The target is a transglycosylase from Eubacteriales, possibly a single domain of it: MSKTICDKCGRKFTIKLHTKEKDNLQITYFKCPKCYEEYIVTVTDEELKKNMKEATLLRNKMLLDCNDKEAIRDYHVLKNKNFIRERELKKSI

The starting design is a 76-residue minibinder: DKEKIKAVAQIFLEVLKNNKGSSSSSLLKKMEKKLDSSDLSAGAAAFAAKIIKYFKIQGGSTADDLEELFKYLLEE

Co-folded model of the target and the binder:
Amino acid sequence: MSKTICDKCGRKFTIKLHTKEKDNLQITYFKCPKCYEEYIVTVTDEELKKNMKEATLLRNKMLLDCNDKEAIRDYHVLKNKNFIRERELKKSI
Amino acid sequence: DKEKIKAVAQIFLEVLKNNKGSSSSSLLKKMEKKLDSSDLSAGAAAFAAKIIKYFKIQGGSTADDLEELFKYLLEE
């Protein structure tokens, strides 16, 4: 959908996202059509998916009650934990 | 790559400045539109796509949330 310029060969191309499964990881990526360089967008596992859905529920709880200090704290902690886990999963591949 | 993160941050922060008070979904749509008109490198585009997907899934795409994220990523 978006156009981009390959870091490796300079080819301008339209991004087309693909998903593959490897070692219980879901990897979302796109490729340069000329040099086949892969660009990883996200790496998730089932635990991270569950934790991201939990973060959504906490955010909704916060929006319904702006005085719910526990939900605010838990959302912030979980949001940061999720970002850290994705970075770790990306390093593992 | 801090340069790719900075390029994406500049785009997102510009959208945030120009659209104060907008809903999270409106902001994300405007960010996607701005990214489509930008000539980002593939690495920067992958990072931008990650950020968009991240906030669509778990929410929290207010201006403060995005500023906090970019501050963390840039360590500045």

The site has two parts. One is a region of strands and loops, including target T4, I5, D7, F30 and V41. The other is helical, including target M52, K79, F83 and R87. The binder's third helix spans both, and its fourth lies against the helical part.

All structures and outcomes here are computational predictions, untested by experiment. Each variant is built on, and compared with, the best design so far, called the reference.

## Variant 1: A46Y/Y72W

Binder A46, in helix 3, packs against target F30, while Y72, in helix 4, hydrogen-bonds to target R87. Carrying A46Y/Y72W, the binder is predicted to bind far worse than the starting design. No reliable binding mode emerges. Tyrosine may not fit where a methyl group met F30, though the tryptophan could also be responsible.

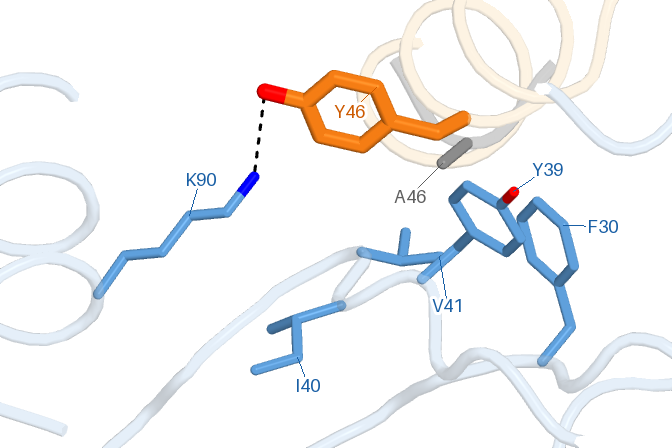
A46Y near target F30, Y39 and V41, with the old side chain gray, the new one orange and target residues blue. Each close-up shows one of several predicted models, with close polar atoms joined by dashes; the text counts only contacts that most of the models share.

## Variant 2: K53L/L73H

Binder K53, in helix 3, hydrogen-bonds to target T28, and L73, in helix 4, packs against target F83. Modeling suggests that the binder retains its affinity upon K53L/L73H, so the reference stands. Leucine only grazes the target's strands, and histidine finds no lasting partner. Neither original contact seems essential, although new packing between binder Y72 and target R87 may compensate.

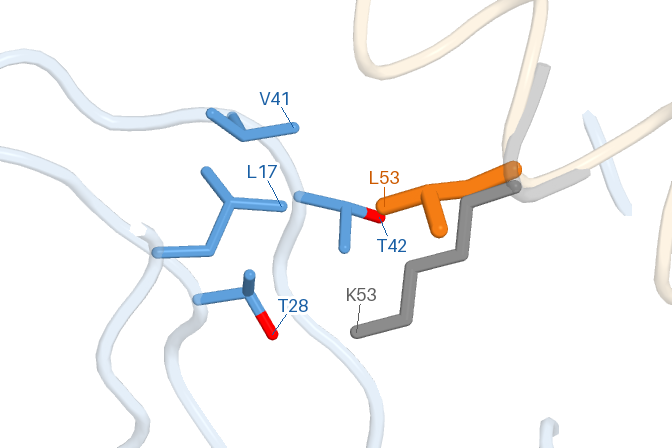
K53L beside target L17, T28, V41 and T42.

## Variant 3: A42M/E68Q

Binder A42, at the start of helix 3, packs against target F30 and Y39 while its backbone hydrogen-bonds to target T4, I5 and D7. E68, in helix 4, just brushes target H76. Predicted affinity following A42M/E68Q decreases sharply, and the binder cannot be placed with confidence. Methionine is the likelier cause, since backbone bonds require a close approach that a long side chain could prevent.

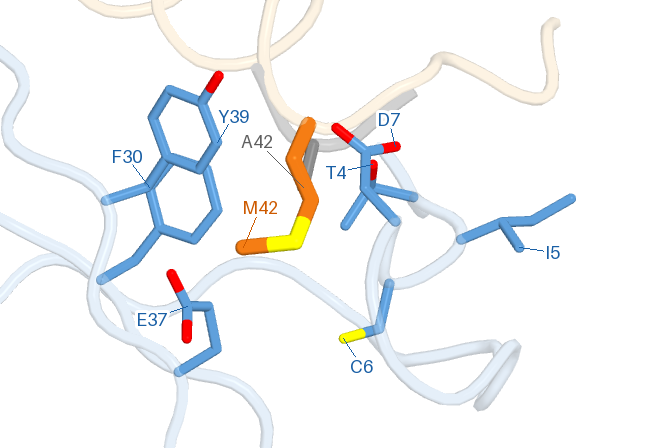
A42M among target T4, I5, D7, F30 and Y39.

## Variant 4: A49K/L73Q

Binder A49, midway along helix 3, rests on target V41, and L73 on target F83. When A49K/L73Q is modeled, the complex is stabilized, and this variant becomes the reference.

K49 packs against target I15, presumably through the hydrocarbon part of its side chain, and Q73 stays on F83. Hydrogen bonds also appear from binder E68 to target N80, and through the backbone between binder G60 and target Y75 and between binder Y72 and target R87. The gain may reflect a better seating overall and cannot be assigned to either substitution alone.

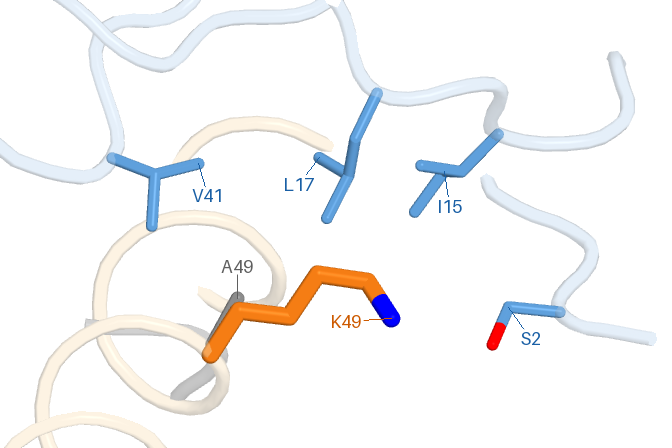
A49K with target S2, I15, L17 and V41.

## Variant 5: D36F/A45M

Binder D36, in helix 2, hydrogen-bonds to target S2, and A45, in helix 3, lightly touches target T4 and I15. With D36F/A45M, the binder is expected to bind like the reference, and neither substitution is kept. F36 lies against target M1 and S2, and M45 against target I15. The added packing may simply offset the lost hydrogen bond.

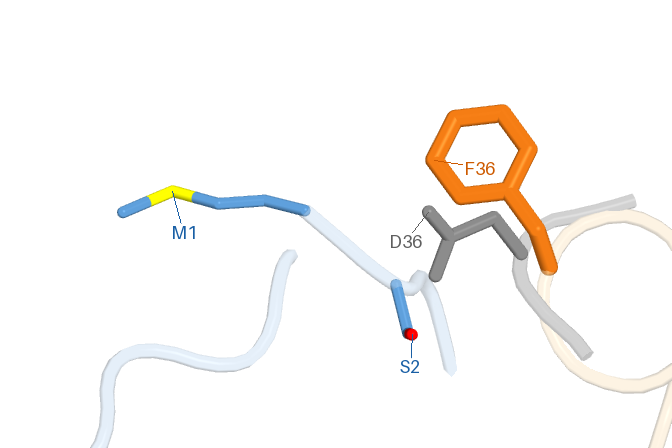
D36F beside target M1 and S2.

## Variant 6: D36E/S41L/A42V

Binder D36 bonds to target S2, and loop residue S41 makes a backbone hydrogen bond with target T4. A42 sits against target F30 and Y39. Modeling suggests that the binder loses much of its affinity upon D36E/S41L/A42V, leaving no convincing complex. Even valine, which branches next to the backbone, may crowd position 42, but the other two substitutions cannot be excluded.

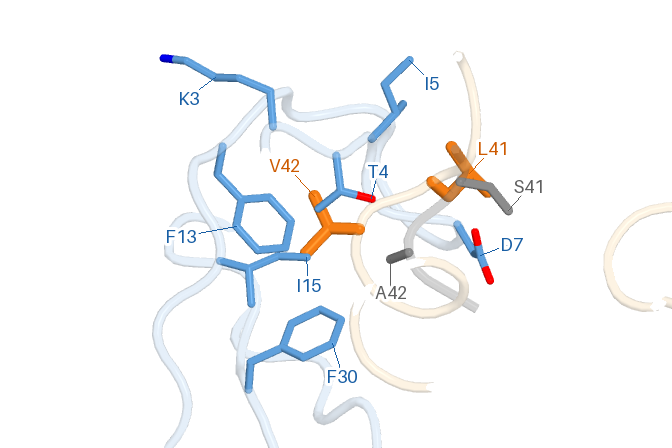
A42V and S41L laid onto the earlier design's pose, near target T4, I5, D7 and F30.

## Variant 7: A42T/A46H

Binder A42 and A46, a helical turn apart, both contact target F30. Following A42T/A46H, computed affinity falls far below that of the reference, and no dependable pose is found. Both replacements are larger and more polar than alanine, which probably suits a close-packed aromatic surface poorly.

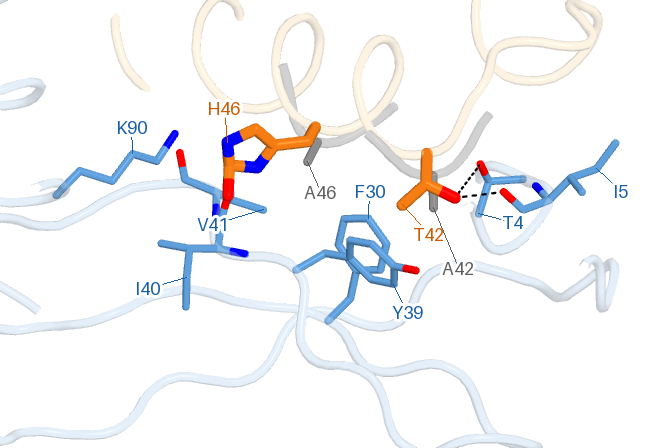
A42T and A46H facing target I5, F30, Y39 and V41.

## Variant 8: Y72R/Q73E

In the reference, binder Y72 packs against target N80 and I84 and has a backbone hydrogen bond with target R87; Q73 lies on target F83. When Y72R/Q73E is modeled, the complex is essentially unaffected, and the reference remains. Arginine only skims N80, whereas glutamate keeps the F83 contact and forms a salt bridge with R87. That ion pair may make up for the lost aromatic packing.

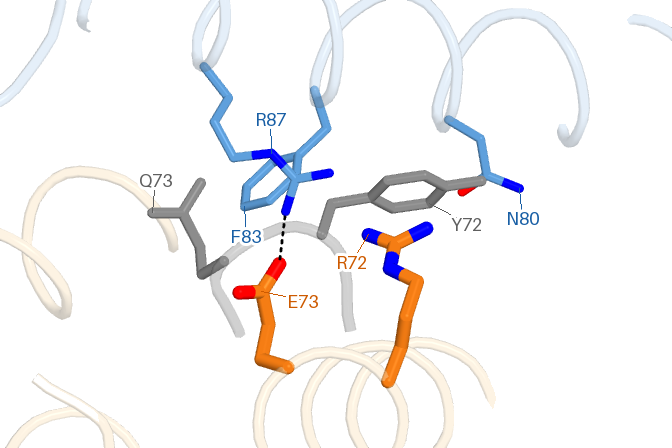
Y72R and Q73E near target N80, F83 and R87, with the old binder laid onto the new pose.

## Variant 9: K53R/E68I

Binder K53 now packs against and hydrogen-bonds to target T42. E68 forms a salt bridge with target K79 and a hydrogen bond with target N80. Carrying K53R/E68I, the binder is predicted to bind about as well as the reference, which is retained. R53 packs on target T28 and T42, while I68 hardly reaches the target. The lost polar bonds may be worth little because water competes for the same groups.

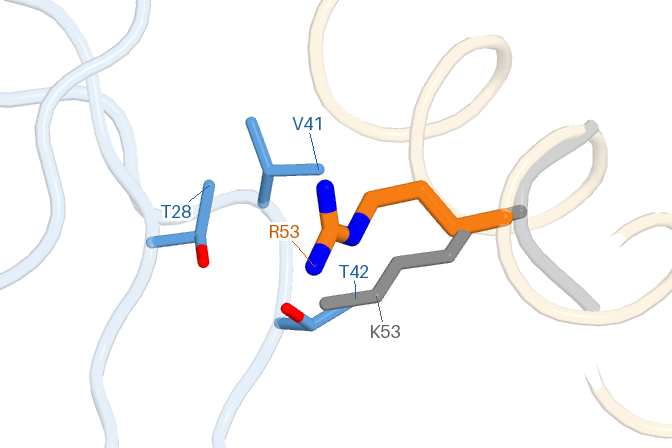
K53R over target T28, V41 and T42.

## Variant 10: A45M/Y72F/E76Q

Binder A45 grazes target T4 and I15, Y72 contacts target N80, I84 and R87, and the C-terminal E76 has no stable partner. Modeling suggests that the binder gains affinity upon A45M/Y72F/E76Q, making this the new reference.

M45 packs against I15, F72 against I84 and Q76 against R87, although binder K50 loses a salt bridge with target E86. Hydrophobic side chains meeting both isoleucines offer a plausible explanation. Still, A45M brought no net gain alongside D36F, so the credit belongs to the set.

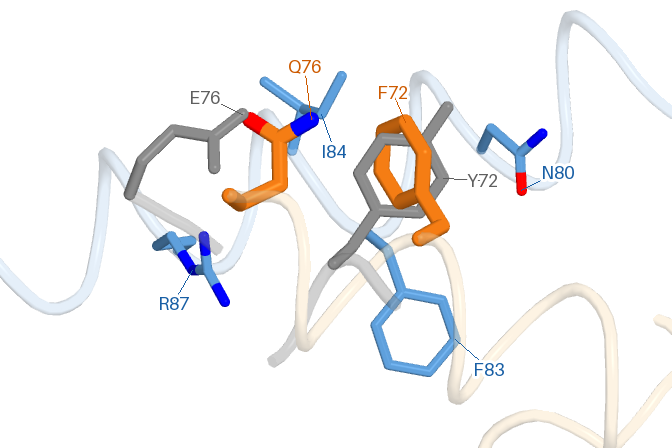
Y72F and E76Q beside target N80, F83, I84 and R87.

## Variant 11: K4Q/A42M/G59Y

Binder K4, in helix 1, forms a salt bridge with target D7. A42 packs against target F30 and Y39, and loop residue G59 lies at the margin of target R59 and Y75. Predicted affinity following K4Q/A42M/G59Y drops steeply, with no credible docking arrangement. A42M gave the same result with a different companion, which points toward crowding at position 42, though losing the salt bridge or the glycine may contribute.

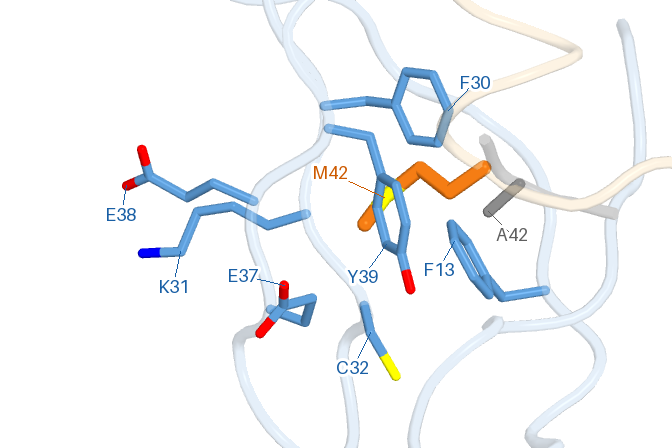
A42M laid onto the earlier design's pose, near target F13, F30 and Y39.

## Variant 12: E68D/L69A

Binder E68 bonds to target H76 and K79, and its helix 4 neighbor L69 packs against target F83. When E68D/L69A is modeled, the stability of the complex is about the same, and the reference holds. Aspartate only brushes H76, but alanine still meets F83. Helix 4 apparently lies close enough for a methyl group to serve.

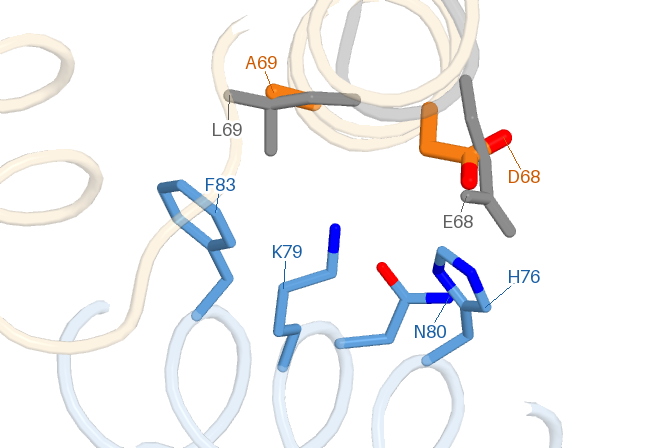
E68D and L69A opposite target H76, K79, N80 and F83.

## Variant 13: M45G/G60T

Binder M45 packs against target I15, and G60, in the loop after helix 3, has a backbone hydrogen bond with target Y75. With M45G/G60T, the binder is expected to bind worse than the reference. Both contacts disappear, and new ones, including binder K49 on target L17, do not make up the loss. Glycine may also weaken helix 3, while threonine may restrict a loop that needs flexibility.

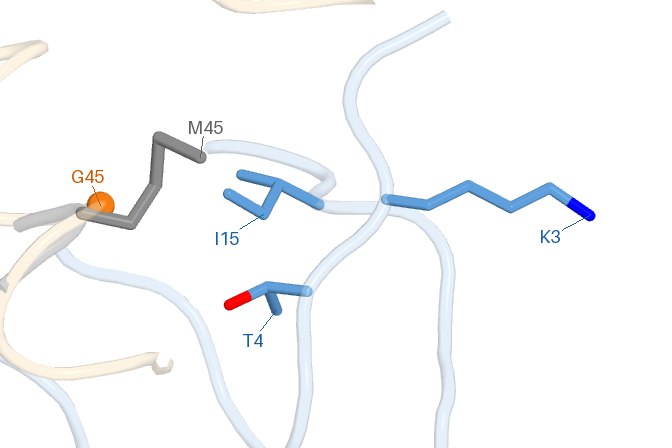
M45G near target K3, T4 and I15.

## Variant 14: G43M/M45D/G60W

Binder G43 and G60 make backbone hydrogen bonds with target D7 and Y75, respectively, and M45 covers target I15. Modeling suggests a severe loss of affinity upon G43M/M45D/G60W, and the binder has no well-defined position. Any of the three could be responsible: two add bulk where the backbone approaches the target, and the third puts a charge beside a hydrophobic residue.

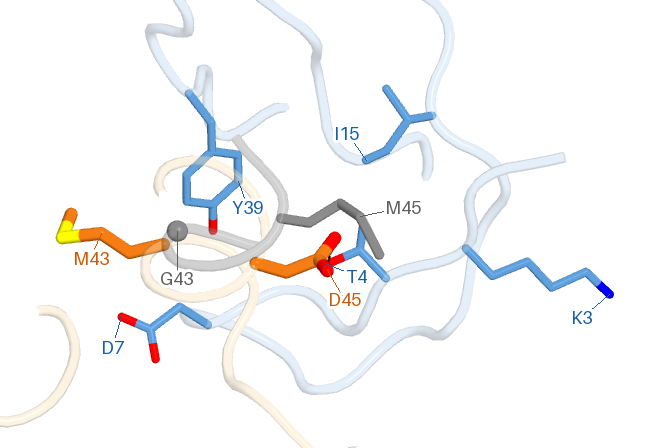
M45D and G43M near target T4, D7, I15 and Y39.

## Variant 15: E68M/Q76F

Binder E68 pairs with target H76 and K79, while Q76 rests against target R87. Computed affinity following E68M/Q76F is maintained, and the reference is unchanged. Methionine makes no persistent contact, and F76 meets R87 through a backbone hydrogen bond. Once again, the charge at position 68 looks dispensable.

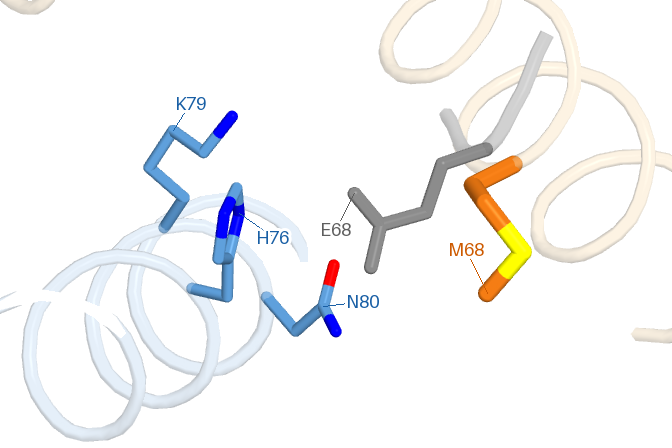
E68M opposite target H76, K79 and N80.

## Variant 16: L69V/Q73K

Binder L69 packs against target F83, and Q73 now only skirts target F83 and R87. When L69V/Q73K is modeled, the complex is no more or less stable, so neither substitution is adopted. Valine keeps the F83 contact, lysine has no steady partner, and binder K50 regains its salt bridge with target E86. Position 73 appears peripheral in this reference.

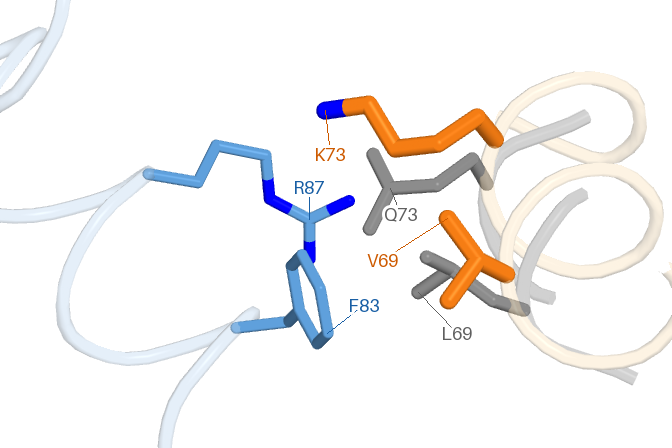
L69V and Q73K beside target F83 and R87.

## Variant 17: K29S/Q58N/S61L

Binder Q58, at the end of helix 3, packs against target A55 and K79 and hydrogen-bonds to target Y75 and N82. K29, in helix 2, and loop residue S61 make no regular contact. Carrying K29S/Q58N/S61L, the binder is predicted to match the reference, which stays in place.

N58 is left with a backbone hydrogen bond to target R59, L61 grazes the target, and S29 remains free. Packing of binder I51 on target F83 and binder Y54 on target N82 is also lost. The contacts do not explain why this costs so little.

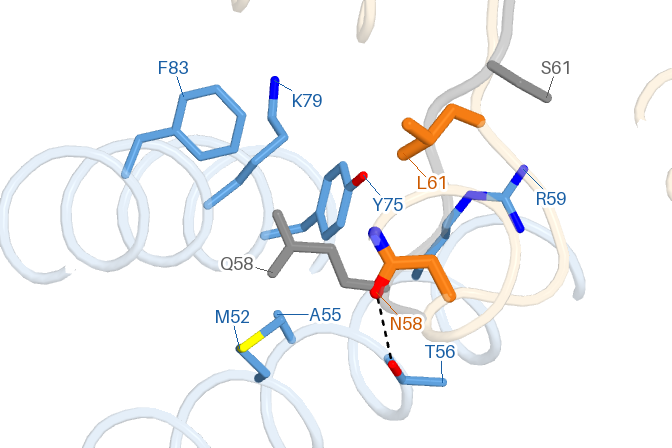
Q58N and S61L near target A55, R59, Y75 and K79.

## Variant 18: D36E/L69V

Binder D36 hydrogen-bonds to target S2, and L69 sits on target F83. Modeling suggests that affinity is preserved upon D36E/L69V, and the reference is kept. E36 loses the bond, while V69 still packs on F83. Target E86 gains a salt bridge with binder K50 but loses a hydrogen bond with binder Y54. With D36E tolerated here, the loss in variant 6 more likely came from S41L or A42V.

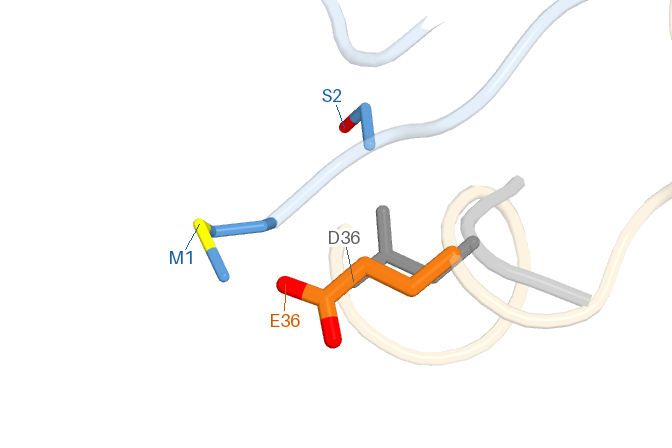
D36E beside target M1 and S2.

## The final design

The best design is variant 10, which carries A45M/A49K/Y72F/L73Q/E76Q relative to the start. It is predicted to bind better than the starting design, with a confidently modeled interface.

Its sequence is: DKEKIKAVAQIFLEVLKNNKGSSSSSLLKKMEKKLDSSDLSAGAMAFAKKIIKYFKIQGGSTADDLEELFKFQLEQ

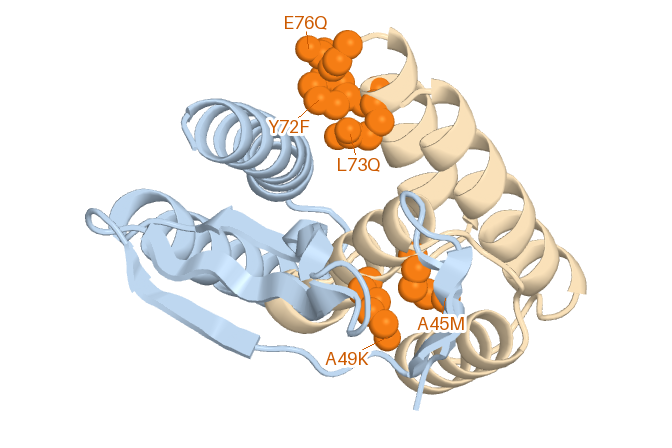
The final complex, with the target pale blue, the binder pale orange and side chains that differ from the start shown as orange spheres.

## What this target wants

The predictions favor a close approach by the start of helix 3. Binder residues 40, 42 and 43 make backbone hydrogen bonds with target T4, I5 and D7, and alanines 42 and 46 fit against target F30. Every variant enlarging position 42, 43 or 46 is predicted to bind far worse, although each also carries other substitutions.

Longer side chains are favored where they can reach target I15, as binder M45 and K49 do. On the helical side, binder I51, Y54, I57, L69 and F72 cover target M52, F83 and I84. Position 69 accepts smaller hydrophobic residues, while Y54 and I57 were never varied. The polar contacts at binder positions 36, 53, 58 and 68 appear replaceable, and position 73 accepts varied chemistry.

Above all, the models argue against bulk at binder positions 42, 43 and 46. Less certainly, they disfavor glycine or aspartate at 45 and replacement of G60, changes that were only tried together.